Side-chain swaps in a minibinder against ATP synthase subunit delta

A binder for this site must cover a broad hydrophobic surface, formed by helices and strands, while accommodating the polar and charged residues along its rim. The target is ATP synthase subunit delta from Chloroflexota, possibly a single domain of it, and the binder is a 71-residue, three-helix protein. All structures and binding effects described here come from calculation rather than experiment.

Target sequence: MALGRSGARYAQALFELASQESNYEGWLNELIEVQEVLSNQDFKNLLNHAEVSVEQKHSAVEEAFNDNHQMIKNLVLLLIKNSATDCINDLVENYENLLDIHFGRQRIEVTTAVALDAAQITSMTEVVRQIVDKEVVLDSHVDESIIGGVVIRIGDQLLDGSIKTQLNDMRKAIKSGVI

Starting binder: MSKKSDISKEEMFLIKFAFFMYIAGDDPEIRKETLEVFEEFVKAPDNEKYQKKYEQALEFYKKISKKEKKK

Structure prediction before any mutation:
């Protein structure tokens, strides 16, 4: 039974409820906490165990998430009821996407071999903001195994490869009329 | 209906220009090729509407490069 296992559906429902409190970012932070706790294999095993009573699972959730908003606790209990705790990663990603859409911002993930400093991040963010005419969030990551290139993720698009290879592909696209 | 895919192919092209100019900054061959590709892009049919955005991105890059060289 895979009913109710769509992280997108849970994220959309939660996002609609978050609008009532105007605390979209606070709930994202709490969802990230839930994601971390649910990544613990022992806790996952407890919540999915057939011989653990509903009351025991509820007590575990209350203890683990005591300081969290009641709606976040209710979400975790609903995920348990629907056997959907495995969708938490998809849920968080979809909720973050709803945030970005709601606030009219474009998220860009950039991975480089050497860390970008704050001035570089600010400058690149501003240039992209002018191109897309909306607010931009630039998430910078480091992967030292990247040689001679950069990895950029924008929405559902991924740029991966050497700059020379990318320039060659772009020339081909222009000449073929694709772009 | 996802707004994540609202970046047009042309906007993605301009974003690549900005990143390549900034990240490849010390390699004059790559910088020259990058400028040539984007000049070809804005001159291609139906792309003249992006000339202004291209010029803005290039001007911003020049401003940033000048600032970095000084301090």
């Amino acid at each position: 039974m895979a009913l109710g296992r769509s992280g997108a559906r849970y994220a959309q429902a939660l996002f609609e409820l978050a609008s009532q409190e105007s605390n979209y970012e606070g709930w994202l932070n709490e969802l990230i906490e839930v994601q971390e706790v649910l990544s613990n294999q022992d806790f996952k095993n407890l919540l999915n165990h057939a011989e653990v009573s509903v009351e025991q699972k509820h007590s575990a959730v209350e203890e683990a998430f005591n300081d969290n908003h009641q709606m976040i606790k209710n979400l975790v209990l609903l995920l348990i009821k629907n056997s959907a705790t495995d969708c938490i990663n998809d849920l968080v990603e979809n909720y973050e996407n709803l945030l970005d859409i709601h606030f009219g911002r474009q998220r860009i993930e950039v991975t480089t071999a050497v860390a970008l400093d704050a001035a570089q991040i600010t400058s690149m963010t501003e240039v992209v903001r002018q191109i897309v005419d909306k607010e931009v969030v630039l998430d910078s990551h480091v992967d030292e195994s990247i040689i001679g290139g950069v990895v950029i993720r924008i929405g559902d698009q991924l740029l991966d490869g050497s700059i020379k290879t990318q320039l060659n592909d772009m020339r081909k696209a222009i000449k073929s009329g694709v772009i | 209906m996802s707004k994540k895919s609202d970046i047009s192919k042309e906007e993605m092209f301009l974003i690549k220009f900005a990143f390549f100019m900034y990240i490849a900054g010390d390699d004059p061959e790559i910088r020259k090729e990058t400028l040539e590709v984007f000049e070809e892009f804005v001159k291609a049919p139906d792309n003249e509407k992006y000339q202004k955005k291209y010029e803005q991105a290039l001007e911003f890059y020049k401003k940033i490069s000048k600032k970095e060289k000084k301090k």

Each variant is made from, and compared with, the parent sequence, meaning the best design up to that point. Swaps always refer to the binder.

(1) S5E alters the binder's N-terminal loop, where Ser5 has no steady contact with the target. Predicted affinity is essentially unchanged, and the swap is not kept. Glu5 forms a backbone hydrogen bond with target Lys134, while binder Lys9 loses contact with target Ile179. The gain and loss may simply offset each other.

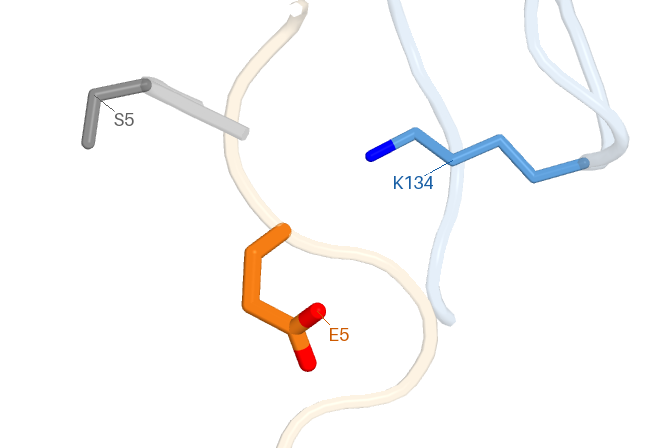
S5E near target Lys134, with the old binder laid onto the new pose; in close-ups the old side chain is gray, the new one orange and target residues blue. Throughout, dashed lines are the polar contacts of just the one model drawn; the text follows the consensus of the predictions, so the two can differ.

(2) I7A shortens a loop residue that rests on target Gln106 and Val132, and F20M replaces a helix 1 ring lying against target Ile163, Gln166 and Leu167. The prediction is about level, so the parent stays. Met20 retains those partners, suggesting that a flexible hydrophobic chain can substitute here. Ala7 keeps only a backbone hydrogen bond, now to Gln106, but new contacts from binder Ser5 and Glu11 may compensate.

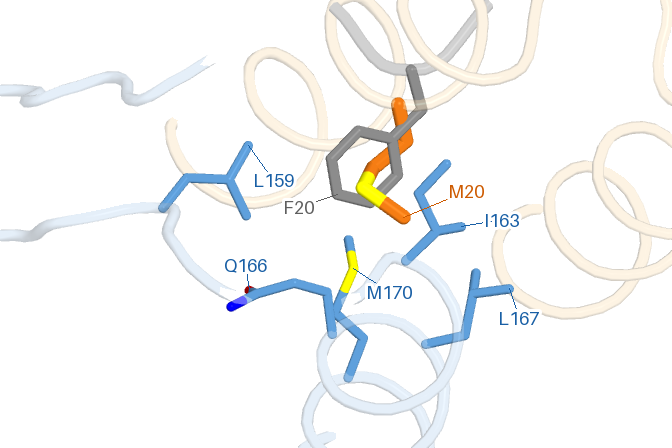
F20M with target Ile163, Gln166, Leu167 and Met170.

(3) E29K, V37P and Q56M are combined. In helix 2, Glu29 forms a salt bridge with target Lys164, and Val37 meets target Leu167, Met170 and Arg171; Gln56 in helix 3 only grazes target Gln130. The variant is predicted to bind worse and is dropped. No reliable complex emerges. Proline probably distorts the helix and Lys29 may repel Lys164, although neither effect is isolated.

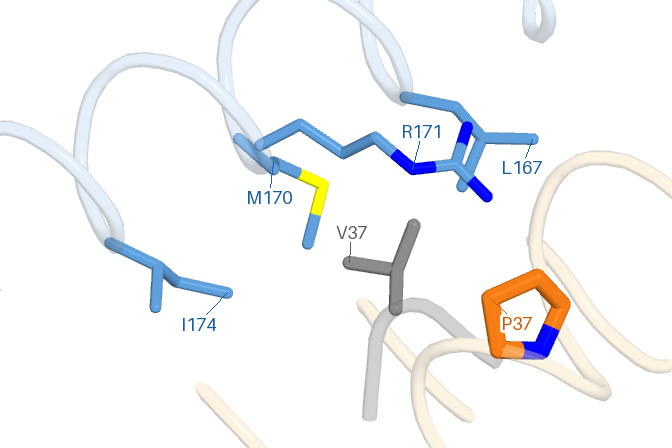
V37P with target Leu167, Met170 and Arg171, the variant laid onto the parent's pose.

(4) I7L, A18E and E68V affect the loop residue on target Gln106 and Val132, a helix 1 alanine on target Val127, and a helix 3 glutamate with no lasting target contact. Predicted affinity rises, and all three swaps enter the parent sequence. Leu7 additionally reaches target Ile154 and Glu18 adds target Met124, while Val68 makes no steady contact. Binder Glu33 gains a salt bridge to target Arg171, though binder Lys53 loses one to target Asp133. Broader packing is a plausible cause, but no single swap can be credited.

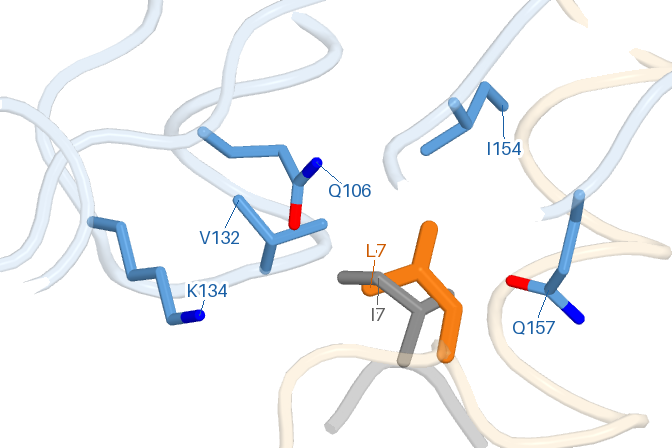
I7L with target Gln106, Val132, Ile154 and Gln157.

(5) F19Y adds a hydroxyl to a helix 1 ring nestled among target Ile108, Val110, Met124 and Ile152. With it, E40R reverses a helix 2 charge paired with target Arg171. Predicted affinity falls steeply, and both are discarded. The binder cannot be placed with confidence. A hydroxyl would probably be crowded and short of hydrogen-bond partners in this nonpolar pocket, and Arg40 would face its own charge.

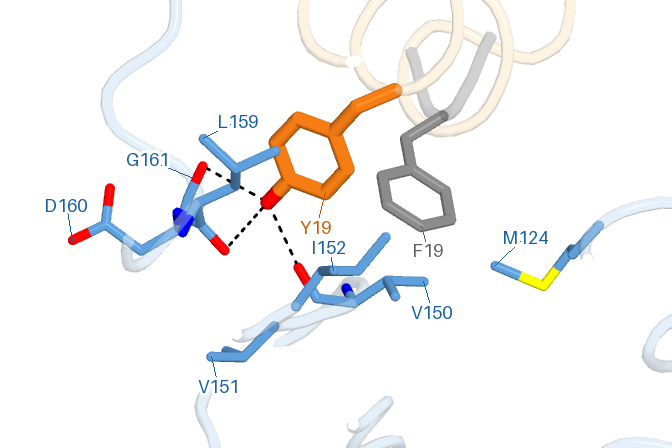
F19Y with target Met124, Val150, Ile152 and Leu159.

(6) E40R alone replaces the glutamate bridging to target Arg171. This swap is expected to reduce affinity and is not retained. Arg40 sits close to Arg171, apparently turning attraction into repulsion. The penalty is smaller than in variant 5, which suggests that Tyr19 carries an additional cost there.

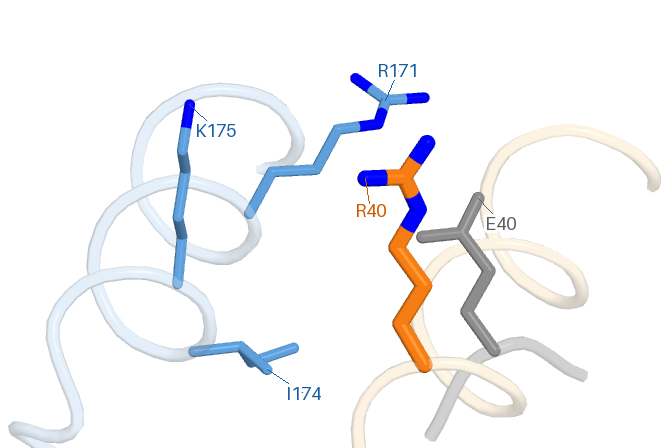
E40R with target Arg171, Ile174 and Lys175.

(7) E29R and E33Q replace acids in helix 2. Glu29 has no steady contact in the current parent, whereas Glu33 pairs with target Lys164 and Arg171 and lies against target Leu167. The variant comes out behind in the prediction, leaving the parent in place. Its binding geometry is uncertain, but making this helix more positive probably suits the basic target surface poorly.

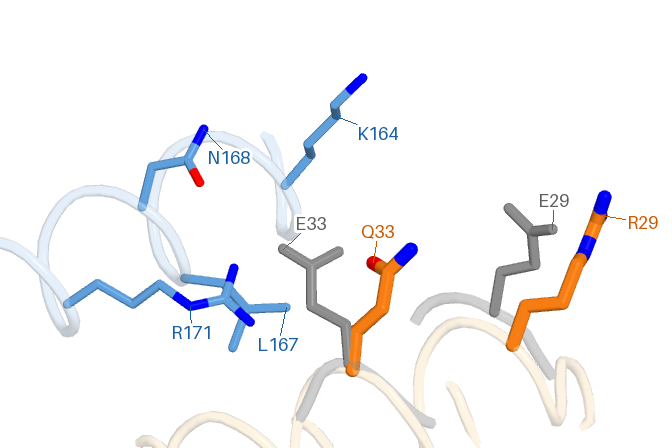
E33Q and E29R with target Lys164, Leu167 and Arg171.

(8) K16A trims a helix 1 lysine lying on target Leu159 and Met170, and T34I replaces a helix 2 threonine that just brushes target Leu167. The pair is predicted to improve binding and is carried forward. Ala16 makes only light contact, Ile34 packs against Leu167, and binder Ile23 reaches target Thr112, although a few other contacts lapse. Either removing a charge from hydrophobic surroundings or adding nonpolar surface could explain the gain.

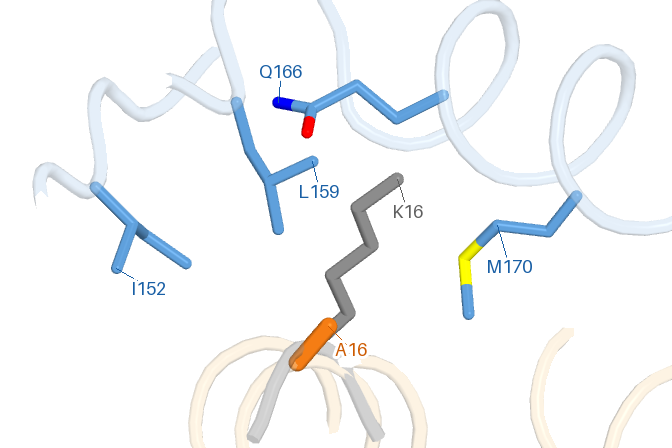
K16A with target Ile152, Leu159, Gln166 and Met170.

(9) I34R puts arginine in place of the new isoleucine on target Leu167. Predicted affinity falls sharply, so Ile34 stays. No dependable complex is modelled. The position accommodates threonine and isoleucine, and a long, charged chain likely fits badly against this hydrophobic patch.

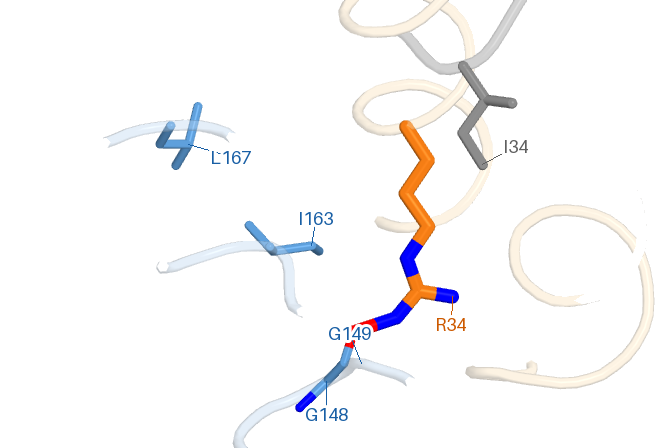
I34R with target Gly148, Gly149, Ile163 and Leu167.

(10) M12E, E18D and E33Q are made together. Met12 in helix 1 covers target Ile154, Gln157 and Leu159, Glu18 touches target Val127, and Glu33 touches target Leu167. The variant is predicted to bind far worse and is set aside. Its placement on the target is unresolved. Burying a carboxylate at position 12 is a likely liability, and aspartate is a poorer helix former than glutamate, but the contributions cannot be separated.

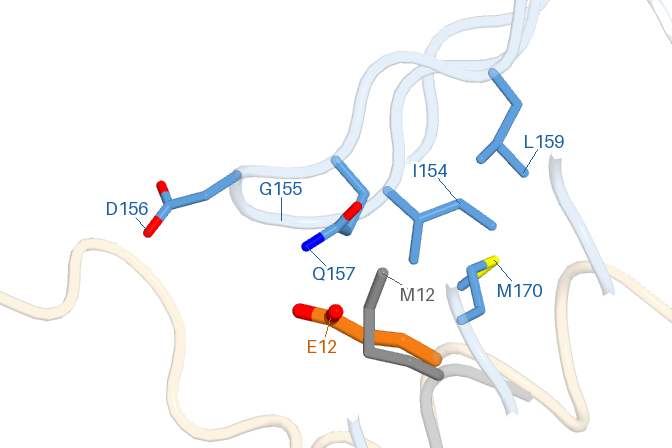
M12E with target Ile154, Gln157 and Leu159.

(11) F19I exchanges the ring among target Ile108, Val110, Met124, Leu138 and Ile152 for a smaller, branched chain. The swap is expected to enhance affinity and joins the parent sequence. Ile19 keeps only Val110, Met124 and Ile152, but binder Glu11, Phe20 and Tyr22 pick up target Ile131, Ile152 and Ser123, respectively, while Phe20 loses target Met170. Less bulk in the pocket may let helix 1 settle more comfortably.

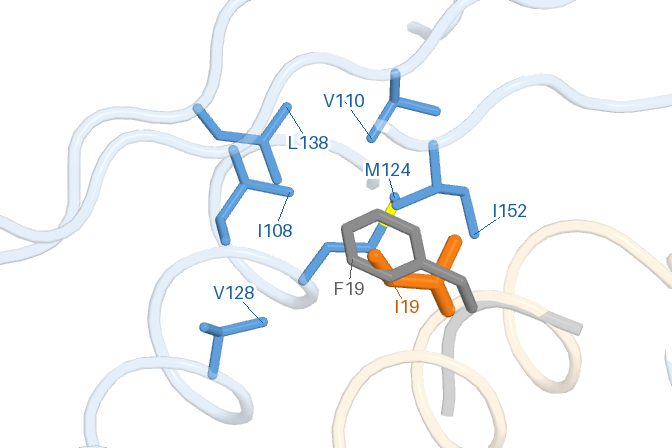
F19I with target Ile108, Val110, Met124, Leu138 and Ile152.

(12) M12F, F13H and E40L replace a methionine now touching target Gln157, a helix 1 ring on target Met170, Ala173, Ile174 and Ile179, and the glutamate paired with target Arg171. Together they are predicted to impair binding, and none is kept. Phe12 spreads onto target Ile154, Leu158 and Leu159. However, the more polar His13 loses Ala173 and Ile174, and Leu40 trades the salt bridge for contact with Ile174. These losses seem to outweigh the added packing.

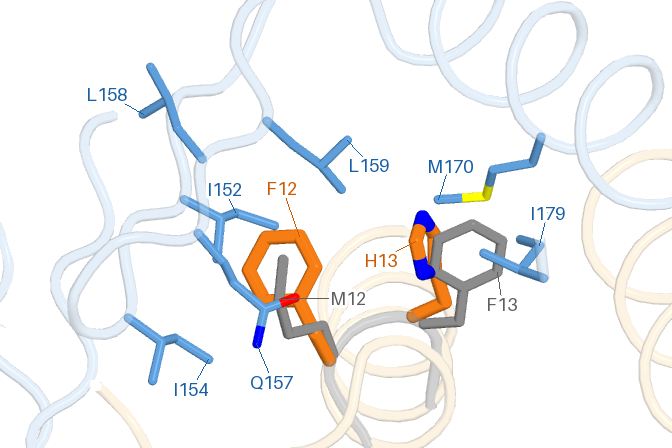
M12F and F13H with target Ile154, Gln157, Leu159, Met170 and Ile179.

(13) K4P and L7M alter the loop, where Lys4 skims target Asp156 and Leu7 rests on target Gln106 and Val132. E36K alters a helix 2 residue at the edge of target Arg171. Predicted affinity falls, and the parent is retained. Pro4 has no steady partner, and Met7 exchanges Val132 for target Ile154. Lys36 only grazes Arg171, but binder Glu33 loses its salt bridge there. Added positive charge may contribute, though the contacts give no clear explanation.

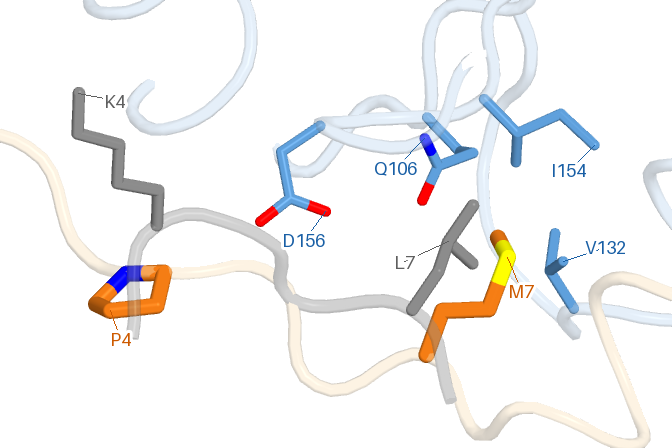
L7M and K4P with target Gln106, Val132, Ile154 and Asp156.

(14) L7G, E40M and F41D replace the leucine on target Gln106 and Val132, the acid paired with target Arg171, and a helix 2 ring on target Ile174 and Ile179. The variant comes out far behind in the prediction and is discarded. No trustworthy structure of the complex results. Lost loop packing, a missing salt bridge and a charge facing isoleucines could all contribute.

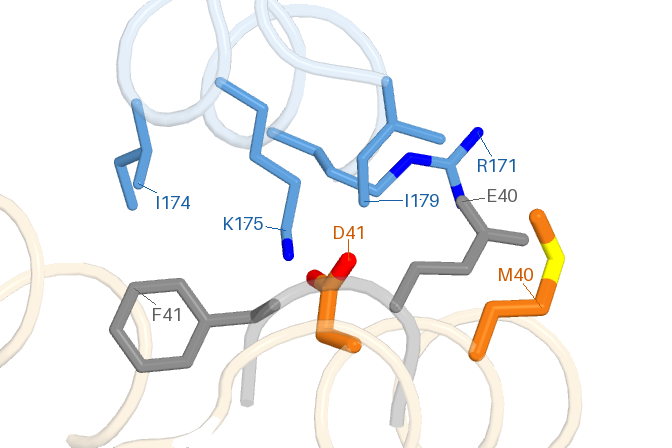
E40M and F41D with target Arg171, Ile174, Lys175 and Ile179.

(15) M12I and L14A modify helix 1, where Met12 touches target Gln157 and Leu14 touches target Ile131. The variant is predicted to bind better, and both swaps are kept. Ile12 adds target Ile154, and Ala14 still meets Ile131. Binder Lys53 now lies against Ile131 and forms a hydrogen bond with target Gln130, perhaps using the vacated space. Binder Phe20 regains target Met170. Closer packing may outweigh the contacts lost, which include the bridge from binder Glu33 to target Arg171.

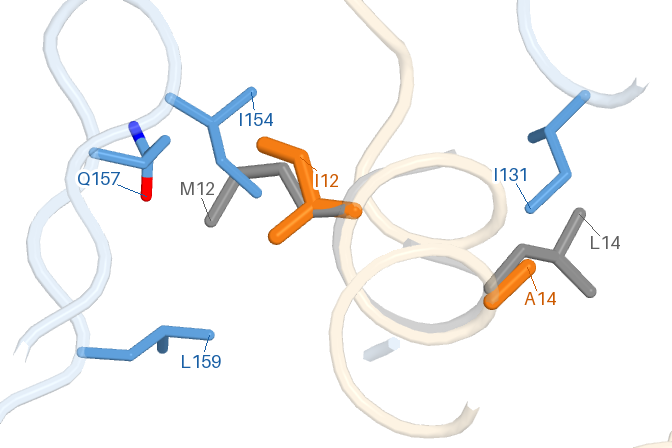
M12I and L14A with target Ile131, Ile154, Gln157 and Leu159.

Variant 15 is the best design overall. It carries I7L, M12I, L14A, K16A, A18E, F19I, T34I and E68V, has a confidently modelled interface, and is predicted to bind far better than the starting binder.

Final binder: MSKKSDLSKEEIFAIAFEIFMYIAGDDPEIRKEILEVFEEFVKAPDNEKYQKKYEQALEFYKKISKKVKKK

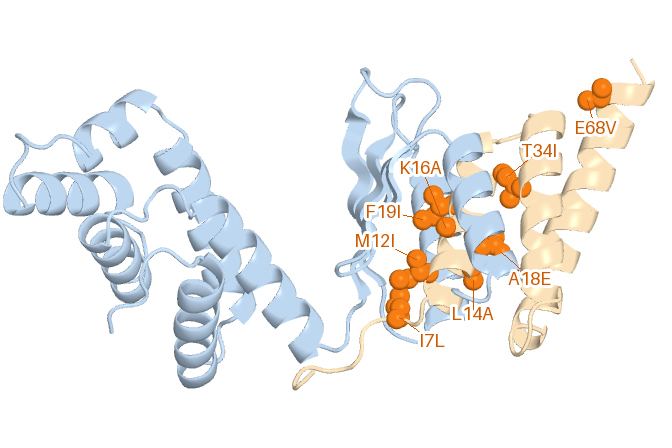
The final complex, with the target pale blue, the binder pale orange and side chains that differ from the start as orange spheres.

The predictions favor a binder whose first helix presents a well-fitted hydrophobic face. Binder Ile12, Ile15, Ile19 and Ile23 cover the target's strands and adjoining helix, while Phe13, Phe17 and Phe20 lie along the target helix bearing Leu167 and Met170. Position 19 does better with isoleucine than with phenylalanine, and alanine appears sufficient at 14 and 16, although neither is tested alone. Leu7 extends the interface to target Val132.

On helix 2, the predictions favor nonpolar side chains at 34, 37 and 41, facing target Leu167 and Ile174, and a glutamate at 40 to pair with target Arg171. They most clearly disfavor arginine at 34 or 40. Evidence from combined swaps also argues against tyrosine at 19, acids at 12 or 41, histidine at 13, proline within helix 2, and further positive charge near target Lys164 and Arg171.